Designing a minibinder for a twin-arginine translocation signal domain-containing protein

Target sequence: MKRREFLKKASTVATIGGVVATAGCIGGGGGLEIQSHRASSGMFGGLEIVGTAKNTSSRTLSYAQVEAVFYDSRGTQLESGFDNINNLGAGRTWEFSIPYLGFDESRVHSYEVFAR

Starting binder: SYMNELKEIVRVFEAVRFLGIRSRVFLEEFRSYLEEFKSDIEPYMSDPNIRYIHRATREYIDYLNELLRQL

Here is the predicted structure of the unmutated complex.
Amino acid sequence: MKRREFLKKASTVATIGGVVATAGCIGGGGGLEIQSHRASSGMFGGLEIVGTAKNTSSRTLSYAQVEAVFYDSRGTQLESGFDNINNLGAGRTWEFSIPYLGFDESRVHSYEVFAR
Amino acid sequence: SYMNELKEIVRVFEAVRFLGIRSRVFLEEFRSYLEEFKSDIEPYMSDPNIRYIHRATREYIDYLNELLRQL
Repeated sequence: MKRREFLKKASTVATIGGVVATAGCIGGGGGLEIQSHRASSGMFGGLEIVGTAKNTSSRTLSYAQVEAVFYDSRGTQLESGFDNINNLGAGRTWEFSIPYLGFDESRVHSYEVFAR
Repeated sequence: SYMNELKEIVRVFEAVRFLGIRSRVFLEEFRSYLEEFKSDIEPYMSDPNIRYIHRATREYIDYLNELLRQL
């Protein structure tokens, strides 16, 4: 099966909603301002951080990134994740989603987000 | 972008992990897809974001190999 055909077929299987969990911190950098963030269940029960970030500068950002760092209940750092976008225009808002890629989602207690 | 493709991969992988998809044919096709994706991004490994995506893809392949071994 060709790679693109597989995703098209697999995507039709993947249509179920999720559950929300909460905690977070906001960071800034380089004209990118994180305006909202929340933990959300992925489509089938994984963890993701969804939110919005705004280019508050007067220039296009050729590259913008939000990173999430995750912690367990003892404060031990777990996997990190990110999302990015190219060419975010001045004053524009970007909706980001950051999947948690570790297999230990049940350990996640809190997270921080950083604009990079 | 490769990150957007990874997000689609994550949705399919969550279906495997959380809905319990255990078709040998499906899992083998998904593994083949992931091997091709991993190969496609290897020329760009100087970028730490690509290295991150590559590692995640490798871990998913390892998970699928273990599932296939158990069937």

Nothing here was measured: every structure and every effect on binding is a computed prediction.

1. If E14N and E59D were the only differences from the reference (the best design so far, here the starting binder), would binding stay the same? No, it is predicted to strengthen. In the binder's first helix, Glu14 hydrogen-bonds to the target's Met43 backbone and touches Phe44 and Gly46, whereas Asn14 bonds to the backbone of Gly45. In the third helix, Glu59 lies near the target's like-charged Glu79, while the shorter Asp59 just grazes Phe103. Elsewhere, binder Arg17 loses its hydrogen bond to target Phe103, and binder Phe18 leaves target Phe44. A better backbone fit or less repulsion could explain the gain, but neither edit can be credited alone. Both are carried forward.

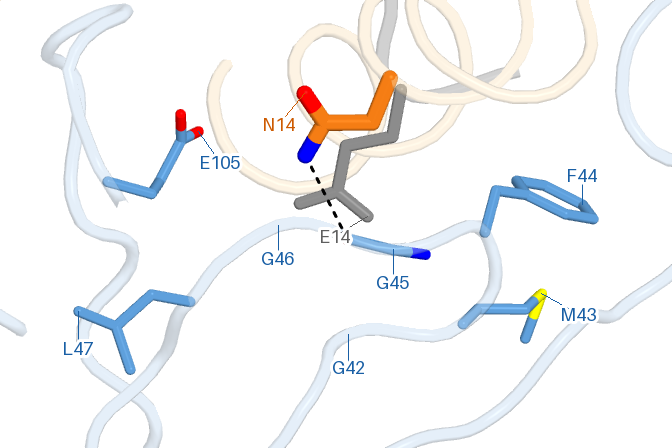
E14N beside target Met43, Phe44, Gly45 and Gly46, with the old side chain gray, the new one orange and the target's residues blue. In every panel, a dashed line is a polar contact in that particular model; the discussion ignores those that don't recur across predictions.

2. Is E29Y harmful or helpful to the complex? Neither; it is predicted to be roughly neutral. Glu29, in the binder's second helix, rests against the target's Phe6, while the tyrosine finds no lasting partner. That contact seems dispensable, and the reference stays.

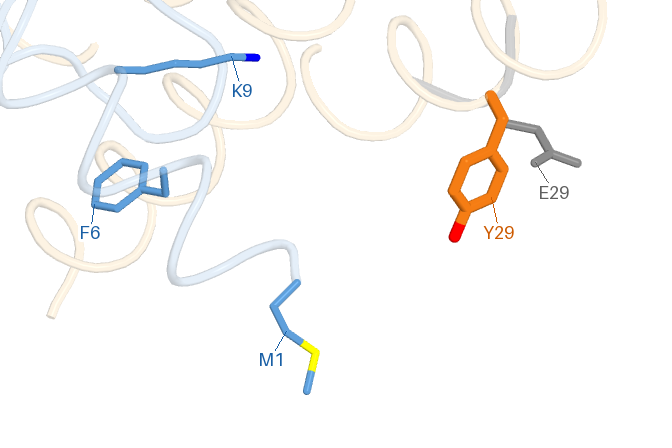
E29Y with target Met1, Phe6 and Lys9.

3. What do D40K and Y63L together do to binding? They impair it in the model. Reversing the charge at binder position 40 removes a salt bridge to the target's Arg3, while Leu63, in the third helix, still meets target Phe103 as the tyrosine did. Binder Phe18 and Asp59 gain packing, but Val10, Arg11 and Phe13 lose their hold on target Pro99, Met43 and Phe103, respectively. Either edit could be responsible, and neither is kept.

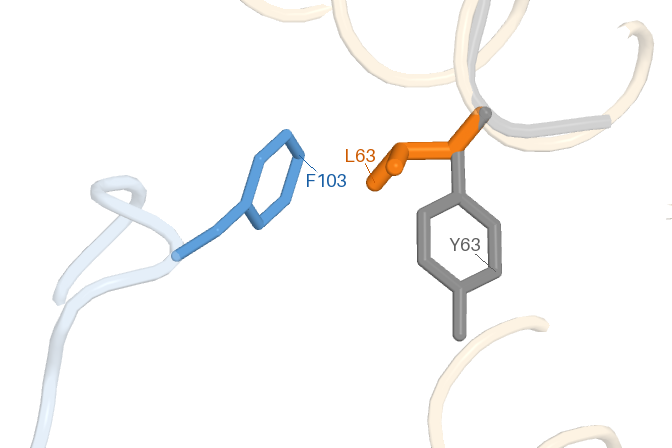
Y63L beside target Phe103, with the old binder laid onto the new pose.

4. Is it true that L6Y changes binding very little? No, predicted binding deteriorates sharply. Leu6, in the binder's first helix, nestles against the target's Leu101; with tyrosine there, the model cannot place the binder with confidence. The larger, polar-tipped ring probably does not fit this hydrophobic spot, and Leu6 stays.

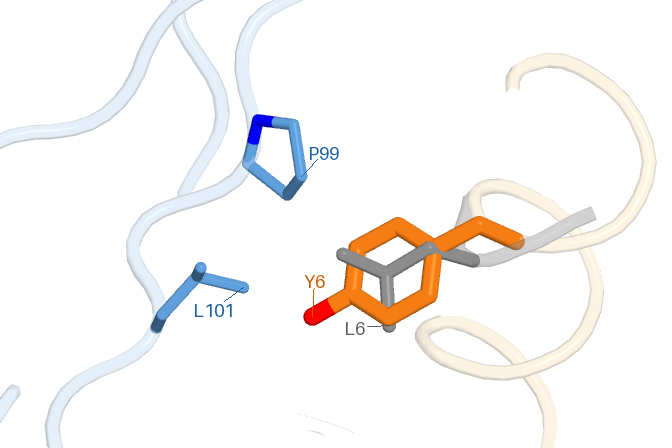
L6Y with target Pro99 and Leu101.

5. Which binds more tightly, the Y52L candidate or the reference? The candidate, according to the prediction. Tyr52, in the binder's third helix, hydrogen-bonds to the target's Ser80 backbone and lies against Ser80, Gly81, Phe82 and Leu101. Leucine gives up the bond and Gly81 but keeps the other packing, and binder Tyr60 gains a hydrogen bond to the target's Leu101 backbone. Perhaps the smaller side chain lets the helix settle more favorably. This candidate becomes the reference.

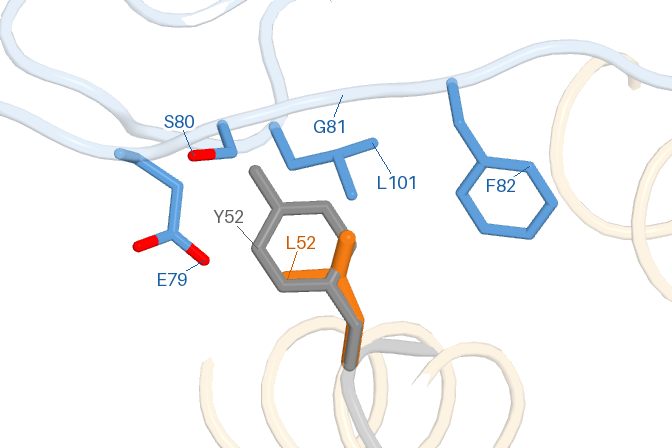
Y52L among target Ser80, Gly81, Phe82 and Leu101, with the old binder laid onto the new pose.

6. Is D59Y an upgrade? No, it is a predicted downgrade. The binder's Asp59 only brushes the target's Phe103, whereas tyrosine packs against it. The added contact does not explain the loss, so Asp59 stays for reasons the contacts leave open.

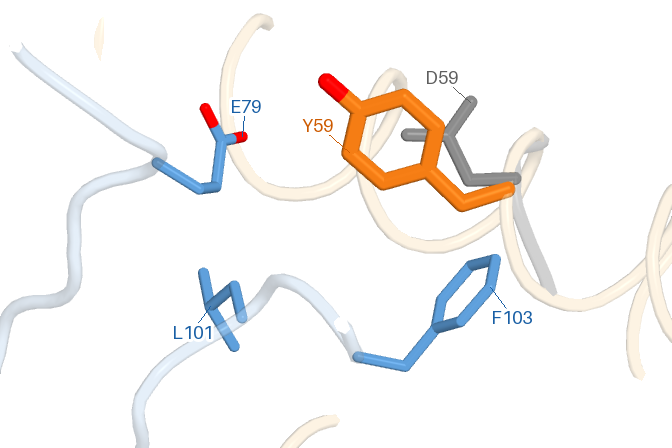
D59Y with target Glu79, Leu101 and Phe103, the old binder laid onto the new pose.

7. With L19K and L52T as the only differences, would binding remain the same? Yes, it is expected to stay about level. In the binder's first helix, Lys19 keeps the leucine's contact with target Phe44 and adds Thr15. Thr52 holds on to target Phe82 but lets go of Ser80 and Leu101, while binder Phe37 picks up target Arg3. Gains and losses may cancel, or both edits may be mild. Neither is adopted.

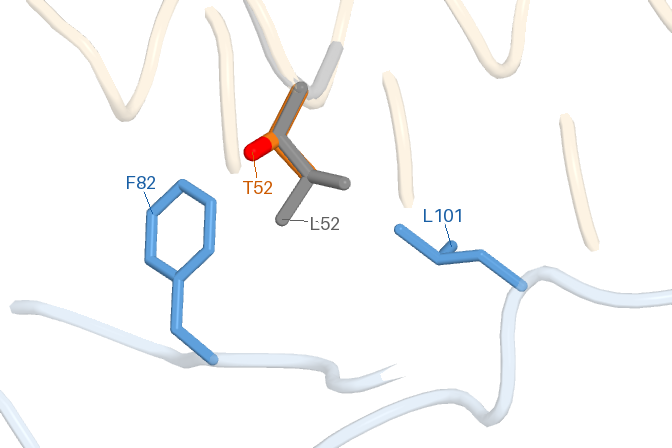
L52T with target Phe82 and Leu101, the old binder laid onto the new pose.

8. Does F18L help or harm the complex? Neither, as modelled. Phe18, in the binder's first helix, covers the target's Gly45 and Gly46; leucine reaches only Gly45, and binder Asn14 loses its hydrogen bond to that residue. Neither the ring nor that bond appears essential. The reference is unchanged.

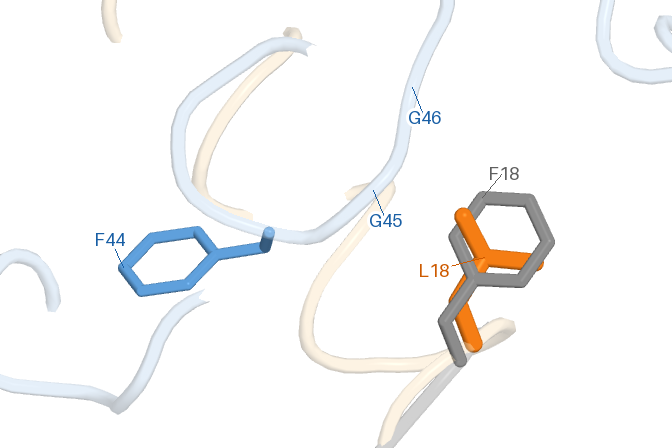
F18L with target Phe44, Gly45 and Gly46, the old binder laid onto the new pose.

9. How does binding fare with N14H? It is essentially unchanged in the prediction. The binder's histidine trades the hydrogen bond to target Gly45 for packing on Phe44 and Gly46. Binder Lys7 also loses its packing on target Asp83 and one hydrogen bond to Ser97, and binder Phe18 leaves Gly45. The new packing may compensate, suggesting more than one way to meet this glycine-rich stretch. Asn14 is retained.

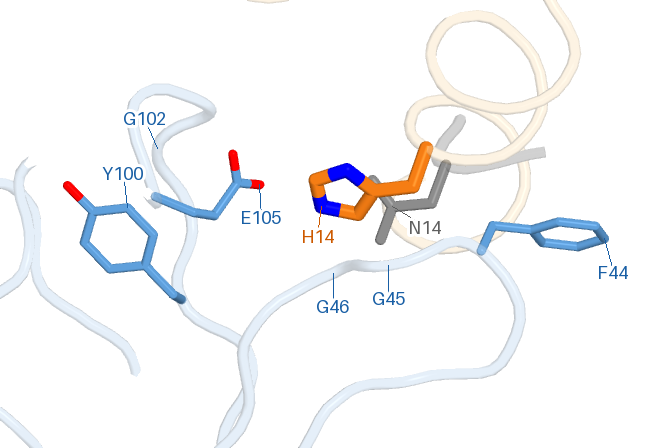
N14H near target Phe44, Gly45 and Gly46.

10. Is it fair to say that F13L makes little difference? No, computed binding improves. Both side chains, in the binder's first helix, pack against the target's Phe103, so the contacts do not explain the gain. One possibility is that leucine, smaller and well suited to helices, fits more easily beside the ring. F13L joins the reference.

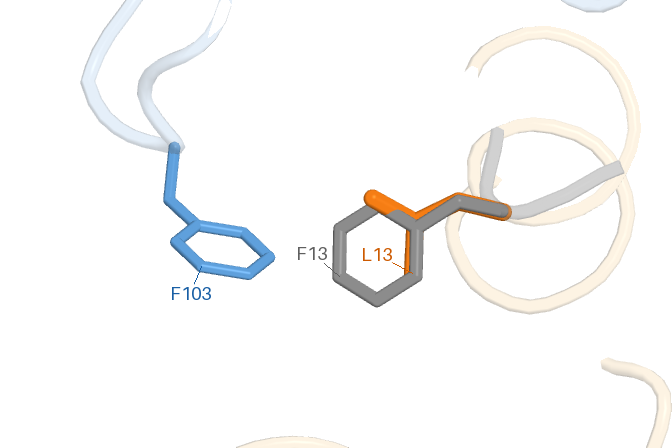
F13L beside target Phe103.

11. Between the R17F candidate and the reference, which holds the target more tightly? The reference, by a wide predicted margin. Arg17, in the binder's first helix, packs on the target's Phe103, hydrogen-bonds to its backbone and forms a salt bridge with Glu105. Phenylalanine preserves only the packing, which suggests that the polar interactions matter greatly. The edit is dropped.

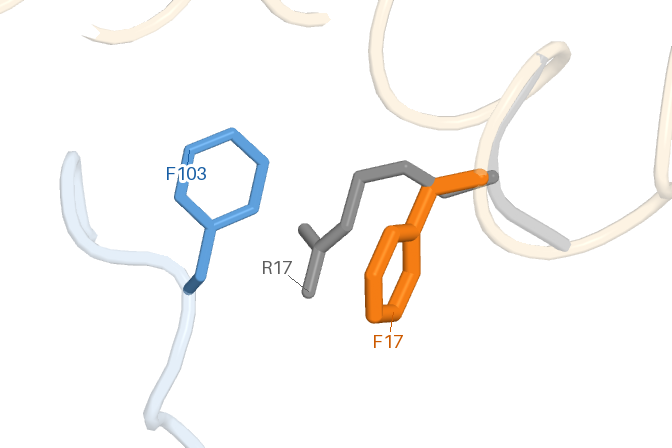
R17F beside target Phe103, with the old binder laid onto the new pose.

12. Are L6P and V10L together an upgrade? No, the model shows a large downgrade. The binder's Pro6 loses the contact with target Leu101, and Leu10 takes up that residue in place of Val10's partner, Pro99. The binder shifts: its Met3 leaves target Phe82 and Pro99, its Lys7 packs on Phe82 and Asn84 instead of Asp83, and its Arg11 forms a salt bridge with Asp83. Proline lacks the backbone NH a helix needs, making it a plausible culprit, though the edits are not separated. Both are discarded.

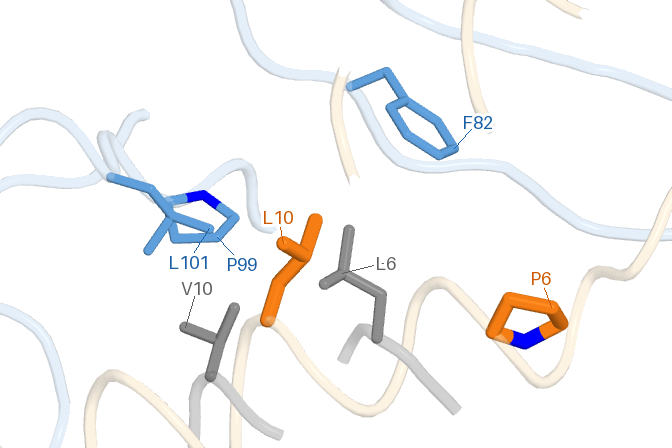
L6P and V10L with target Phe82, Pro99 and Leu101, the old binder laid onto the new pose.

13. If A56T were the only change, would binding hold steady? Yes, it is predicted to. Alanine and threonine, in the binder's third helix, both touch the target's Leu101. There seems to be room for a slightly larger side chain but no reward for it, so Ala56 remains.

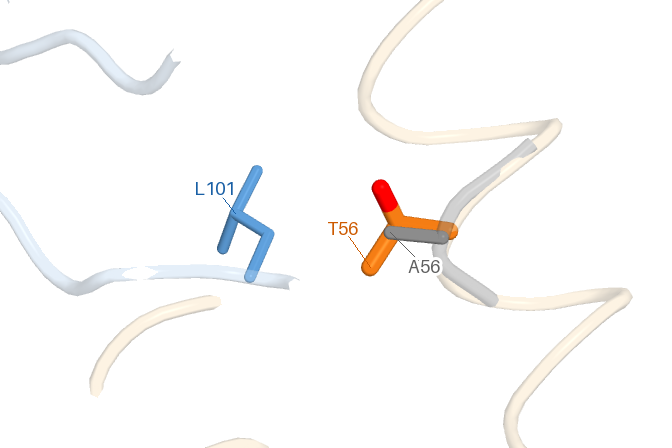
A56T beside target Leu101.

14. Is R55M helpful or harmful? Neither; the computed effect is close to neutral. Arg55, in the binder's third helix, forms a salt bridge with the target's Glu79, while methionine makes no stable contact. Salt bridges exposed to water often contribute little, which may be the case here. The reference stands.

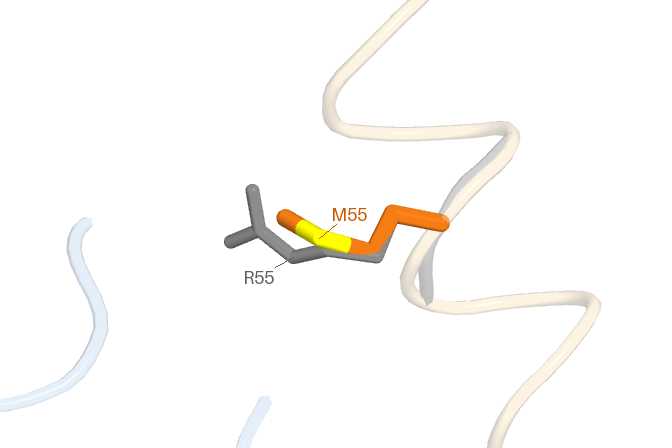
R55M, with the old binder laid onto the new pose and no target residue near enough to draw.

15. What becomes of binding with K7W and Y63R? It is predicted to weaken. Lys7, in the binder's first helix, forms a salt bridge with the target's Asp83 and hydrogen-bonds to Ser97, including its backbone. Tryptophan replaces these links with packing on Glu48, Ser97 and Ile98, still touching Pro99. Binder Arg63 meets target Phe103 as the tyrosine did. The lost polar links are a likely cause, but Y63R may contribute, and neither edit is kept.

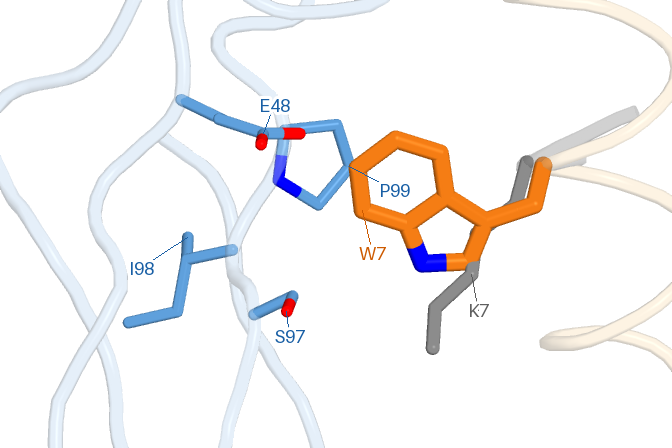
K7W with target Glu48, Ser97, Ile98 and Pro99, the old binder laid onto the new pose.

16. Is it true that R17H hardly affects binding? No, modelled binding falls steeply. The binder's histidine keeps none of arginine's contacts with target Phe103 and Glu105, and a new contact between binder Asn14 and target Phe44 does not make up for them. Histidine is shorter and mostly uncharged, so, as with phenylalanine, the likely problem is losing arginine's reach and charge. Arg17 stays.

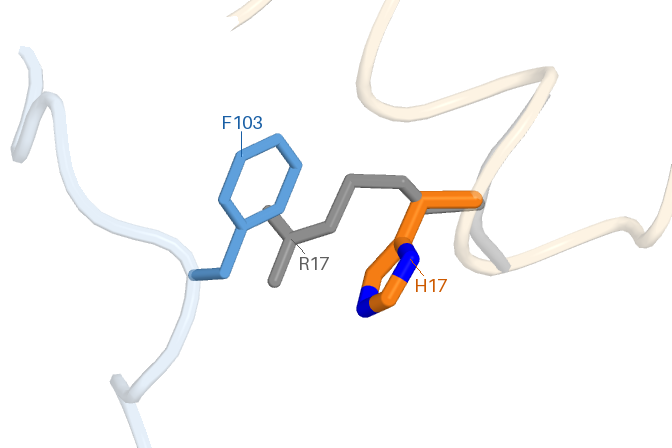
R17H near target Phe103, with the old binder laid onto the new pose.

The best design carries F13L, E14N, Y52L and E59D. Its predicted binding is far better than the starting binder's, and its interface is modelled with confidence.

Final binder: SYMNELKEIVRVLNAVRFLGIRSRVFLEEFRSYLEEFKSDIEPYMSDPNIRLIHRATRDYIDYLNELLRQL

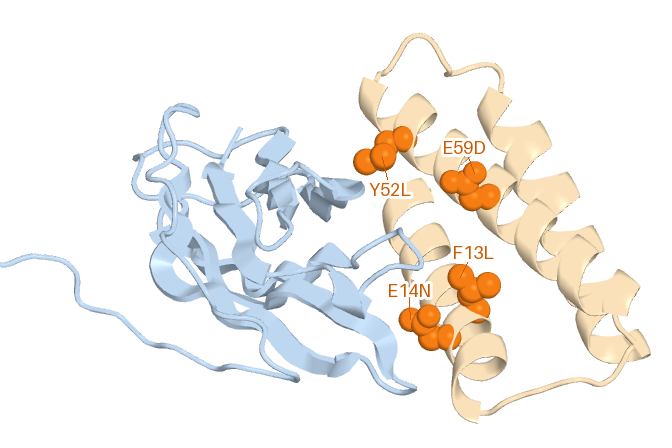
The whole final complex, with the target pale blue, the binder pale orange and the side chains that differ from the start as orange spheres.

What does this target want from a binder? The predictions favor two helices, the first and third, laying hydrophobic side chains over its Phe82, Pro99, Leu101 and Phe103. On the binder, they favor leucine at position 6 against target Leu101, and leucine over an aromatic ring at 13 and 52. The clearest polar requirement is binder Arg17, which reaches the target's Phe103 backbone and Glu105. Binder Lys7, linked to target Asp83 and Ser97, also looks worth keeping, although it is never changed alone.

Binder Asn14 and Asp59 are favored as a pair, even though Asp59 lies near the target's like-charged Glu79 in the final model. Positions 14, 18, 29, 55 and 56 each tolerate a substitution. The predictions argue against tyrosine at 6 or 59, against phenylalanine or histidine at 17, and probably against proline in the first helix. Both candidates that replace binder Tyr63 fare worse, but each carries a second edit, so keeping it is only a precaution.